User: The target is a rhodanese-like domain-containing protein from Pseudomonas, and the binder is an antibody Fv.

Target sequence: MSERTFIQPNELKALMAHKEMLTIIDVRSPEEFAVGHVEGAINIPADHLQSHASQLAPGGTIVTVCNFGGQRSCGAADLLQASGFADVRPLSGGVKDWQAE

Starting design: VH: QVQLVQSGGGVVQPRRSLRLSCAASGFTFSDYNMHWVRQAPGKGLEWVAVIVYDGSYKYYADSVKGRFTVSRDNSKNTLYLQMNSLRAEDTSVYYCARFPGFYNGLRDEERYRATWGQGTLVTVSS VL: QPVLTQPPSASGSPGQRVTISCSGSSSDFGSSYFNWYQQLPGTAPKLLIYSNNYRPSGVPDRFSGSKSGTSASLAISGLQSEDEAVYYCAAKVNPLSAIWVFGGGTKLTVL

The two are predicted to dock like this:
């Protein structure tokens, strides 16, 4: 297994149903976020994420989200892991797959 | 101010049933998942069960699965543990607990507050 | 069943520093955050440390926690007689599940 573990949509739905130890960060632009996003996600564009890391709740799973689960969300997950968060996972398939389900 | 007050418990014979109660006050009970943890005499803590905030999901330790049922009544701020088919090895002090946790937010000390009930002894003896 | 392992006992003299370890498998606990609890005789456990190294309000700063890989540590500096208790680590097994595990506990004796 590589150092990065994705979260699948069905896994994220289970965590959302528990409402425990989860933060969902949409790293897209505010314009993309406004069109549609995962319920309860916080919009922090990828280039602003470093300056917000200390304000995030510690001790749970952080899910990073972009359109397709590509570079922006994977890069955001790497940045947050380097900032000391133990469990950071990009959403596989991003918002596009999330909204198709 | 945050309190969990337990009731129920006692001495029961093997294969019989018992229901424990845990009354919550000082916090919004329906916002929190709730746990049961037990401790056999002279032994360590053993996690038993969790019920999510709205009661929709329940999870159990293998040692009690199929015999114990956790439930909650959010209108009464009360957590329950129904213990069926009791065995001698179920003899323990049972604690209800709120574990530290948060959901989808910025850092908030109140969400990390943990609270345990005072414990209720259940003795299963023939 | 996932297991968190602690030494069964530890000891120290007043004023000294004591460290209590807690370890588990990488597959079960590699992404986990660890909590620490103190249990005085005849009482319910009390939270000392959450999320590896954070102290709740009211816990003295001589209690500290850390994590390296799948191993967590509780350190108690300036040891006092009232620190004599059993200390438990706890962690969620799989961050995607709701299952928790407690370590076996460490009985701390103050000499």
């Amino acid at each position: 297994m590589s150092e990065r573990t994705f979260i699948q949509p069905n896994e994220l739905k289970a965590l959302m149903a528990h409402k425990e130890m989860l933060t969902i960060i949409d790293v897209r632009s505010p314009e993309e976020f406004a069109v549609g996003h995962v319920e309860g996600a916080i919009n922090i564009p990828a280039d602003h994420l470093q300056s917000h890391a200390s304000q995030l709740a510690p001790g749970g799973t952080i899910v990073t989200v972009c359109n397709f689960g590509g570079q922006r969300s994977c890069g955001a997950a790497d940045l947050l892991q380097a900032s000391g968060f133990a469990d950071v996972r990009p959403l596989s398939g991003g918002v596009k797959d999330w909204q198709a389900e | 101010q945050v309190q969990l007050v337990q009731s129920g418990g006692g001495v029961v014979q093997p294969r019989r049933s018992l229901r424990l109660s845990c009354a919550a006050s000082g916090f919004t009970f329906s916002d929190y998942n709730m746990h049961w943890v037990r401790q056999a005499p002279g032994k360590g803590l053993e996690w038993v069960a969790v019920i999510v905030y709205d009661g929709s999901y329940k999870y159990y330790a293998d040692s009690v699965k199929g015999r114990f049922t956790v439930s909650r009544d959010n209108s009464k701020n009360t957590l329950y543990l129904q213990m069926n088919s009791l065995r001698a090895e179920d003899t323990s002090v049972y604690y209800c607990a709120r574990f530290p946790g948060f959901y989808n937010g910025l850092r908030d000390e109140e969400r990390y507050r943990a609270t345990w009930g005072q414990g209720t002894l259940v003795t299963v003896s023939s | 069943q996932p297991v968190l392992t602690q030494p069964p006992s530890a000891s120290g003299s007043p004023g000294q520093r004591v460290t209590i370890s807690c370890s588990g498998s990488s597959s079960d606990f590699g992404s986990s955050y660890f909590n620490w609890y103190q249990q005085l005789p005849g009482t319910a456990p009390k939270l000392l440390i959450y999320s590896n190294n954070y102290r709740p309000s009211g816990v003295p700063d001589r209690f500290s926690g850390s994590k390296s890989g799948t191993s967590a540590s509780l350190a108690i500096s300036g040891l006092q007689s009232e620190d004599e208790a059993v200390y438990y680590c706890a962690a969620k097994v799989n961050p995607l599940s709701a299952i928790w595990v407690f370590g076996g506990g460490t009985k701390l004796t103050v000499l």

Where is the binding site?

Reply: It centres on a helix end, loop and strand running from Ala17 to Ile24, together with Gln55 to Gly60. Glu11, Gly40 and Asp87 also take part. All structures and binding outcomes here are computed predictions, not measurements.

Binder residues carry VH or VL, and unlabelled residues are the target's. Numbering is sequential along each chain and follows no antibody scheme. The reference is the best design so far, initially the starting one.

User: VH Phe102 makes a backbone hydrogen bond with Met21 and touches Leu22, Ala57, Gly59 and Gly60, while VL Tyr54 rests on Pro58. Does VH Phe102Leu/VL Tyr54Phe undermine what the reference does well?

Reply: Yes, predicted binding weakens, and no reliable pose emerges. Losing the VH ring or the VL hydroxyl could be responsible.

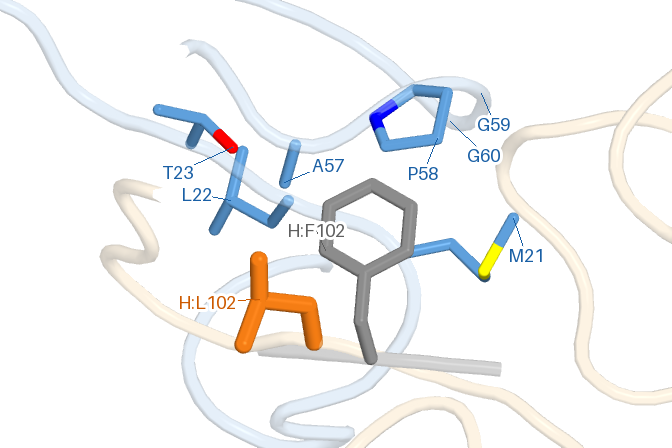
VH Phe102Leu near Met21, Leu22 and Ala57, with the old side chain gray, the new one orange and target residues blue. Each close-up shows one of several predicted models, with close polar atoms joined by dashes; some don't hold up in repeat predictions, and the text doesn't count them.

User: VH Tyr112 and VL Tyr54 both lie against Pro58, and the former hydrogen-bonds to its backbone. Does the VH Tyr112Arg/VL Tyr54Arg variant bind more tightly than the reference?

Reply: No, it is predicted to bind less tightly, and its placement is uncertain. Two positive charges may be poor partners for this uncharged loop.

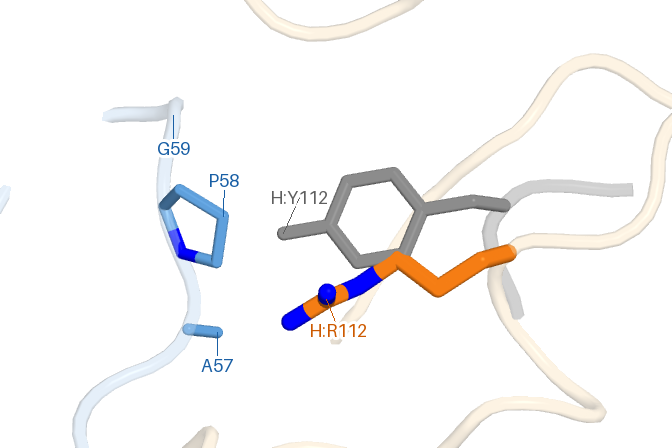
VH Tyr112Arg beside Ala57, Pro58 and Gly59.

User: VH Tyr103 touches Lys19 and Leu22. VL Tyr33 covers Gly59 and Gly60 and bonds to the Ala86 backbone. If we make VH Tyr103His/VL Tyr33Lys, do we lose affinity?

Reply: No, predicted affinity is about the same, so the reference stays. VH His103 keeps only Lys19, while VL Lys33 forms a hydrogen bond with Thr61 and a salt bridge with Asp87. These gains may offset the losses, which include the backbone bond from VH Phe102 to Met21.

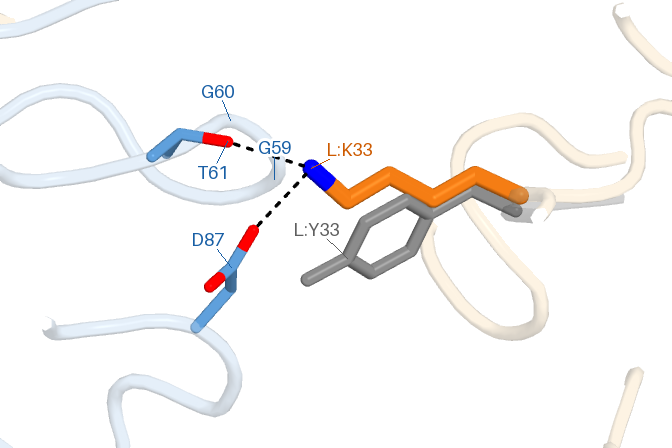
VL Tyr33Lys near Thr61 and Asp87, with the old binder overlaid on the new pose.

User: VH Pro100 grazes Met21, and VL Leu96 contacts Glu11, Leu15 and Arg89. Is VH Pro100Asn/VL Leu96Tyr expected to increase affinity?

Reply: No, little change is expected, and neither mutation is kept. VL Tyr96 hydrogen-bonds to Glu11 and Arg89 and lies against Ala14 and Leu15, while VH Asn100 hardly reaches the target. VL Tyr33 loses its hold on Ala86, so gains and losses may cancel.

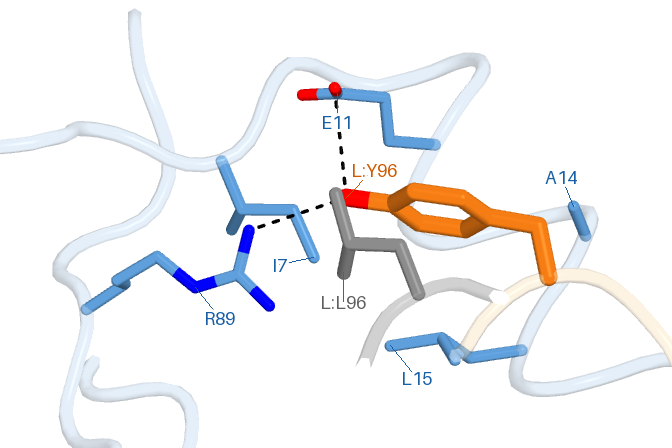
VL Leu96Tyr among Glu11, Ala14, Leu15 and Arg89.

User: VH Gly105 only brushes Thr23, Ile42 and Ala57, and VH Tyr112 bonds to the Pro58 backbone. Does VH Gly105Ile/VH Tyr112Leu undermine the reference?

Reply: No, predicted binding improves greatly, and this becomes the reference. The local contacts do not explain it: VH Ile105 still only brushes the same residues, and VH Leu112 has no steady partner. Elsewhere, VH Phe102 gains a backbone bond with Leu22, and VH Asn33 bonds to the Lys19 backbone. Replacing glycine may stiffen the CDR-H3 loop, but neither mutation can be credited alone.

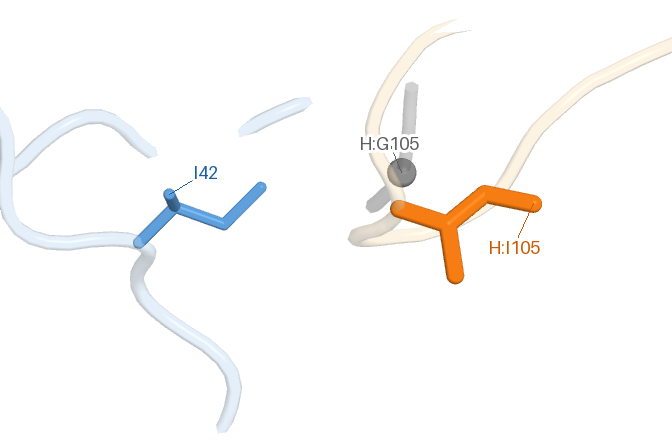
VH Gly105Ile beside Ile42.

User: VH Tyr103 now lies against Lys19, Glu20 and Leu22. Does the VH Tyr103Arg variant bind more tightly?

Reply: No, far less tightly in the prediction, with no dependable pose. Since histidine is tolerated in an earlier pair, this spot may favor a ring. Arginine also brings positive charge toward Lys19.

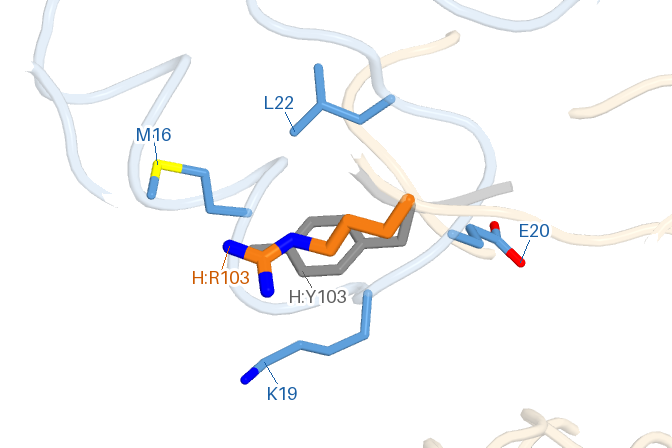
VH Tyr103Arg near Lys19, Glu20 and Leu22.

User: VL Leu96 touches just Glu11 in the reference. If we make VL Leu96Tyr alone, do we lose affinity?

Reply: No, we gain predicted affinity, and the mutation joins the reference. The ring spans Glu11, Ala14 and Leu15, and the residue hydrogen-bonds to Arg89. Meanwhile, Glu20 trades its bond with VH Asn33 for a salt bridge with VL Lys92. Tyrosine plausibly suits this partly greasy, partly charged surface. Its earlier neutral result may reflect the accompanying VH Pro100Asn or the different reference.

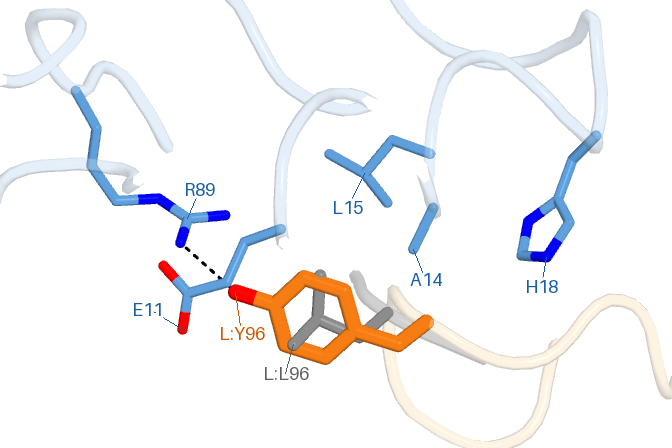
VL Leu96Tyr with Glu11, Ala14, Leu15 and Arg89.

User: VH Asn104 pairs backbone to backbone with Leu22, bonds to the Ile24 backbone and touches Gly40. Is VH Asn104Pro expected to increase affinity?

Reply: No, a large decrease is expected, and the binder cannot be placed reliably. Proline has neither a backbone NH nor a side-chain amide, so it probably cannot hold the target's strand in the same way.

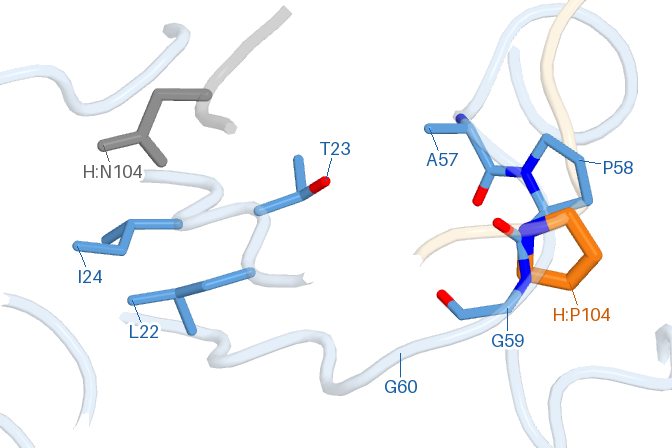
VH Asn104Pro near Leu22, Thr23 and Ile24, with the variant overlaid on the earlier pose.

User: In CDR-H2, VH Val52 contacts His18 and Lys19, and VH Ser56 skims Lys19. Does VH Val52Ala/VH Ser56Arg undermine the reference?

Reply: Yes, modelled binding suffers badly. The pose shifts, VH Ala52 makes no lasting contact, and VH Arg56 sits close to the likewise positive Lys19. Lost packing and charge repulsion could both contribute.

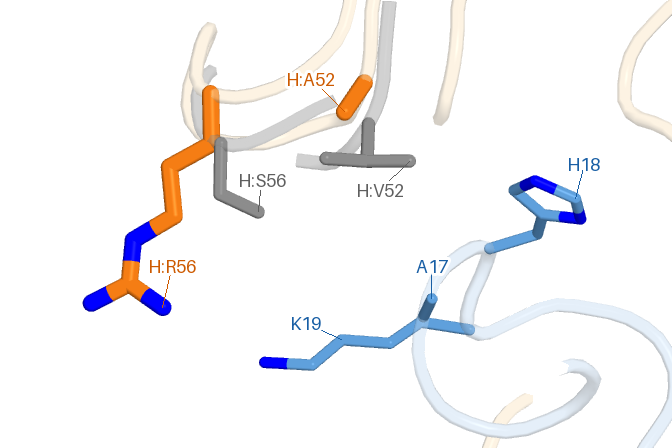
VH Val52Ala/VH Ser56Arg beside Ala17, His18 and Lys19.

User: VH Arg107 shares a backbone bond with Gln55 and leans on it and Pro58. Does the VH Arg107Val variant bind more tightly?

Reply: No, it is predicted to bind far less tightly. The backbone bond survives, but packing moves to Leu56 and Ala57. Short, branched valine probably cannot replace arginine's reach across this surface.

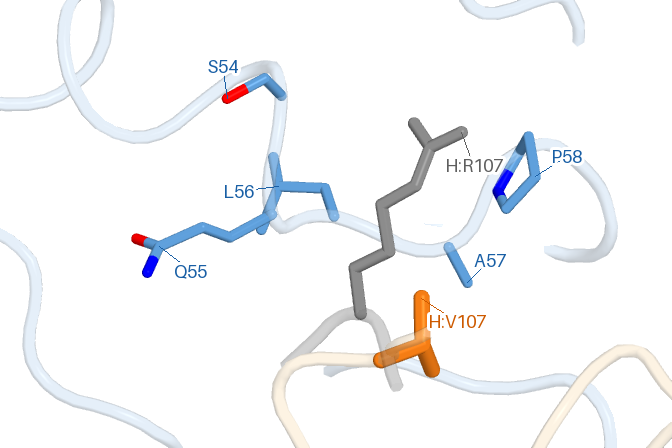
VH Arg107Val along Gln55, Leu56, Ala57 and Pro58.

User: If we make VH Tyr103Ala, removing the ring that meets Lys19, Glu20 and Leu22, do we lose affinity?

Reply: Yes, computed affinity falls steeply, leaving no trustworthy pose. Alanine adds no charge, so the missing ring is the simplest explanation that also covers arginine.

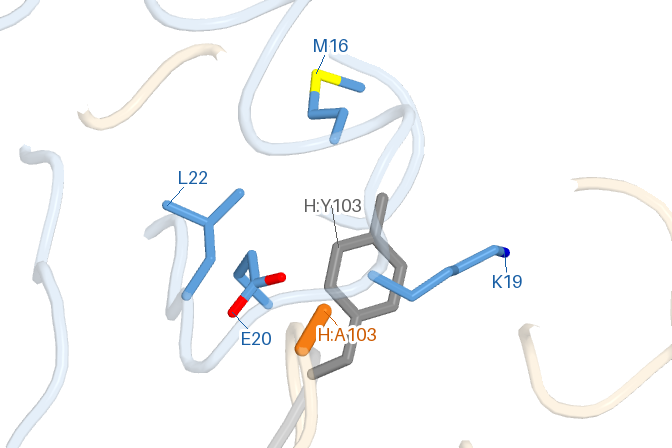
VH Tyr103Ala near Met16, Lys19, Glu20 and Leu22.

User: VH Asn104 bonds to Leu22 and Ile24, while VL Ser51 scarcely meets Gly59 and Gly60. Is VH Asn104Leu/VL Ser51Pro expected to increase affinity?

Reply: No, a large drop is expected, with the pose unresolved. Leucine keeps the backbone NH but lacks the side-chain amide, which suggests that the amide matters. The VL proline could also do harm.

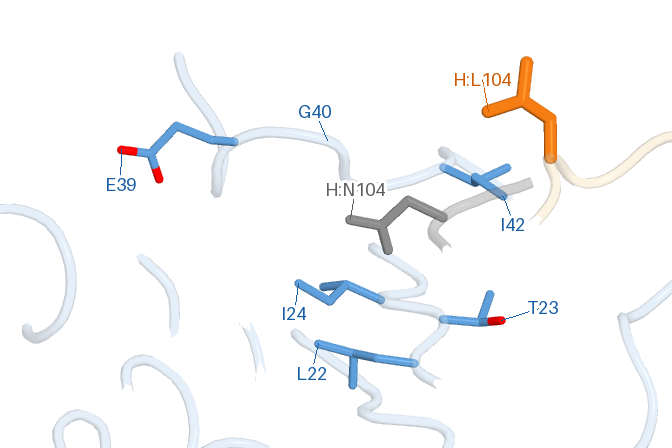
VH Asn104Leu near Leu22, Ile24 and Gly40, with the variant overlaid on the earlier pose.

User: VH Phe99 has no stable target contact, and VL Ala98 touches His18. Does VH Phe99Trp/VL Ala98Ile undermine the reference?

Reply: No, it is predicted to build on it, and both mutations are carried forward. VL Ile98 reaches Glu20 as well as His18, and hydrogen bonds return between VH Asn33 and Glu20 and between VH Tyr59 and His18. VH Trp99 still has no steady contact. The larger side chains may fill space and support neighboring loops, though their shares cannot be separated.

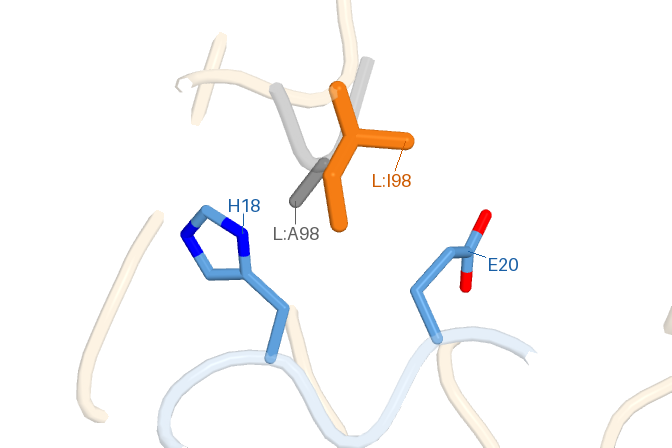
VL Ala98Ile beside His18 and Glu20.

User: VH Tyr53 rests against His18 and Lys19. Does the VH Tyr53Phe variant bind more tightly?

Reply: No, about as tightly by prediction, so the reference stands. Phenylalanine keeps both contacts, suggesting that the hydroxyl adds little.

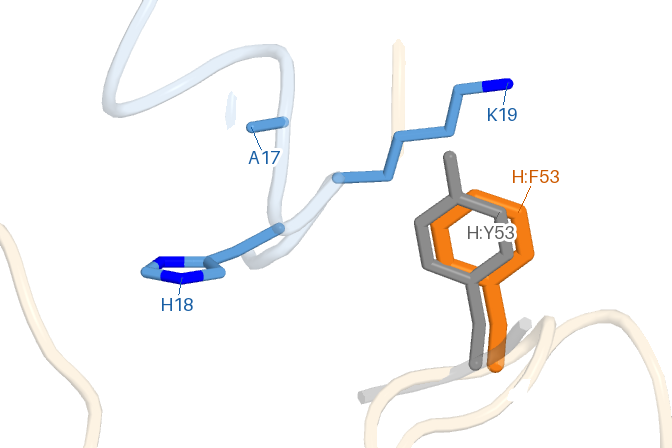
VH Tyr53Phe near Ala17, His18 and Lys19.

User: VH Phe102 makes backbone bonds with Met21 and Leu22 and nestles against both and Ala57. VH Ile105 grazes Thr23, Ile42 and Ala57. If we make VH Phe102Met/VH Ile105Gln, do we lose affinity?

Reply: Yes, predicted affinity falls. VH Met102 loses the Met21 bond and the Leu22 packing, while VH Gln105 remains marginal. VH Asn104 also loses its bond to Gly40. Either mutation might loosen the loop's fit along the strand.

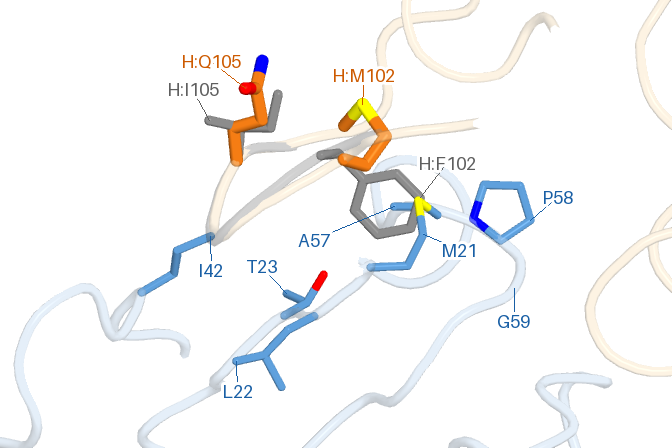
VH Phe102Met/VH Ile105Gln among Met21, Leu22, Ile42 and Ala57.

User: VL Tyr33 now contacts Asp87, and VL Pro95 just reaches Leu15. Is VL Tyr33Phe/VL Pro95Met expected to increase affinity?

Reply: No, no real change is expected, and the reference stays. VL Phe33 touches Gly60 and Asp87, and VL Met95 meets Glu11, but VH Leu106 leaves Gln55. Both mutated positions seem tolerant.

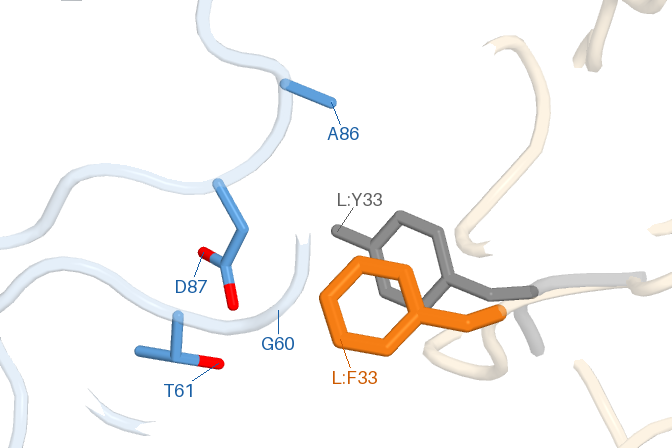
VL Tyr33Phe near Gly60 and Asp87.

User: Which design is best overall?

Reply: The one carrying VH Phe99Trp/VH Gly105Ile/VH Tyr112Leu/VL Leu96Tyr/VL Ala98Ile. Its predicted binding is far better than the starting design's, and its interface is modelled with confidence.

Final design: VH: QVQLVQSGGGVVQPRRSLRLSCAASGFTFSDYNMHWVRQAPGKGLEWVAVIVYDGSYKYYADSVKGRFTVSRDNSKNTLYLQMNSLRAEDTSVYYCARWPGFYNILRDEERLRATWGQGTLVTVSS VL: QPVLTQPPSASGSPGQRVTISCSGSSSDFGSSYFNWYQQLPGTAPKLLIYSNNYRPSGVPDRFSGSKSGTSASLAISGLQSEDEAVYYCAAKVNPYSIIWVFGGGTKLTVL

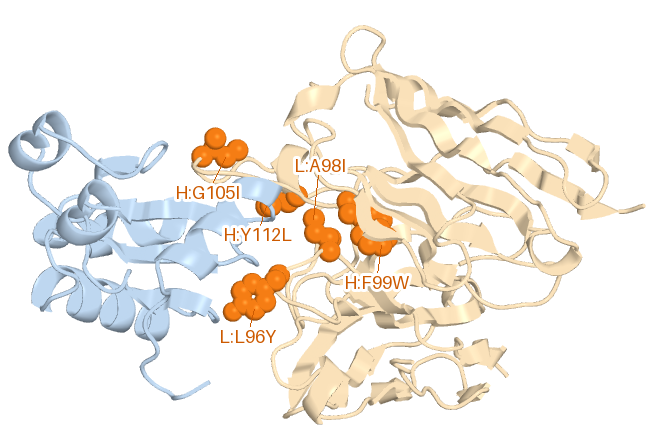
The whole final complex, with the target pale blue, the binder pale orange and side chains that differ from the start as orange spheres.

User: What does this target want from a binder?

Reply: The predictions favor a CDR-H3 that pairs with the target's backbone from Met21 to Ile24. That appears to call for asparagine at VH 104, a ring at VH 103 and probably phenylalanine at VH 102, with a long arginine at VH 107 reaching Pro58. Isoleucine at VH 105 and leucine at VH 112 are favored as a pair.

Around His18 and Glu20, the favored design combines packing from VH Val52 and a ring at VH 53 with polar bonds from VH Asn33, VH Tyr59 and VL Lys92. VH Trp99 and VL Ile98 help together, and VL Tyr96 suits the helix near Glu11.

The predictions argue against removing the ring at VH 103, putting proline at VH 104 or shortening VH 107 to valine. Less certainly, they also disfavor adding positive charge beside Lys19 or crowding more arginines around Pro58.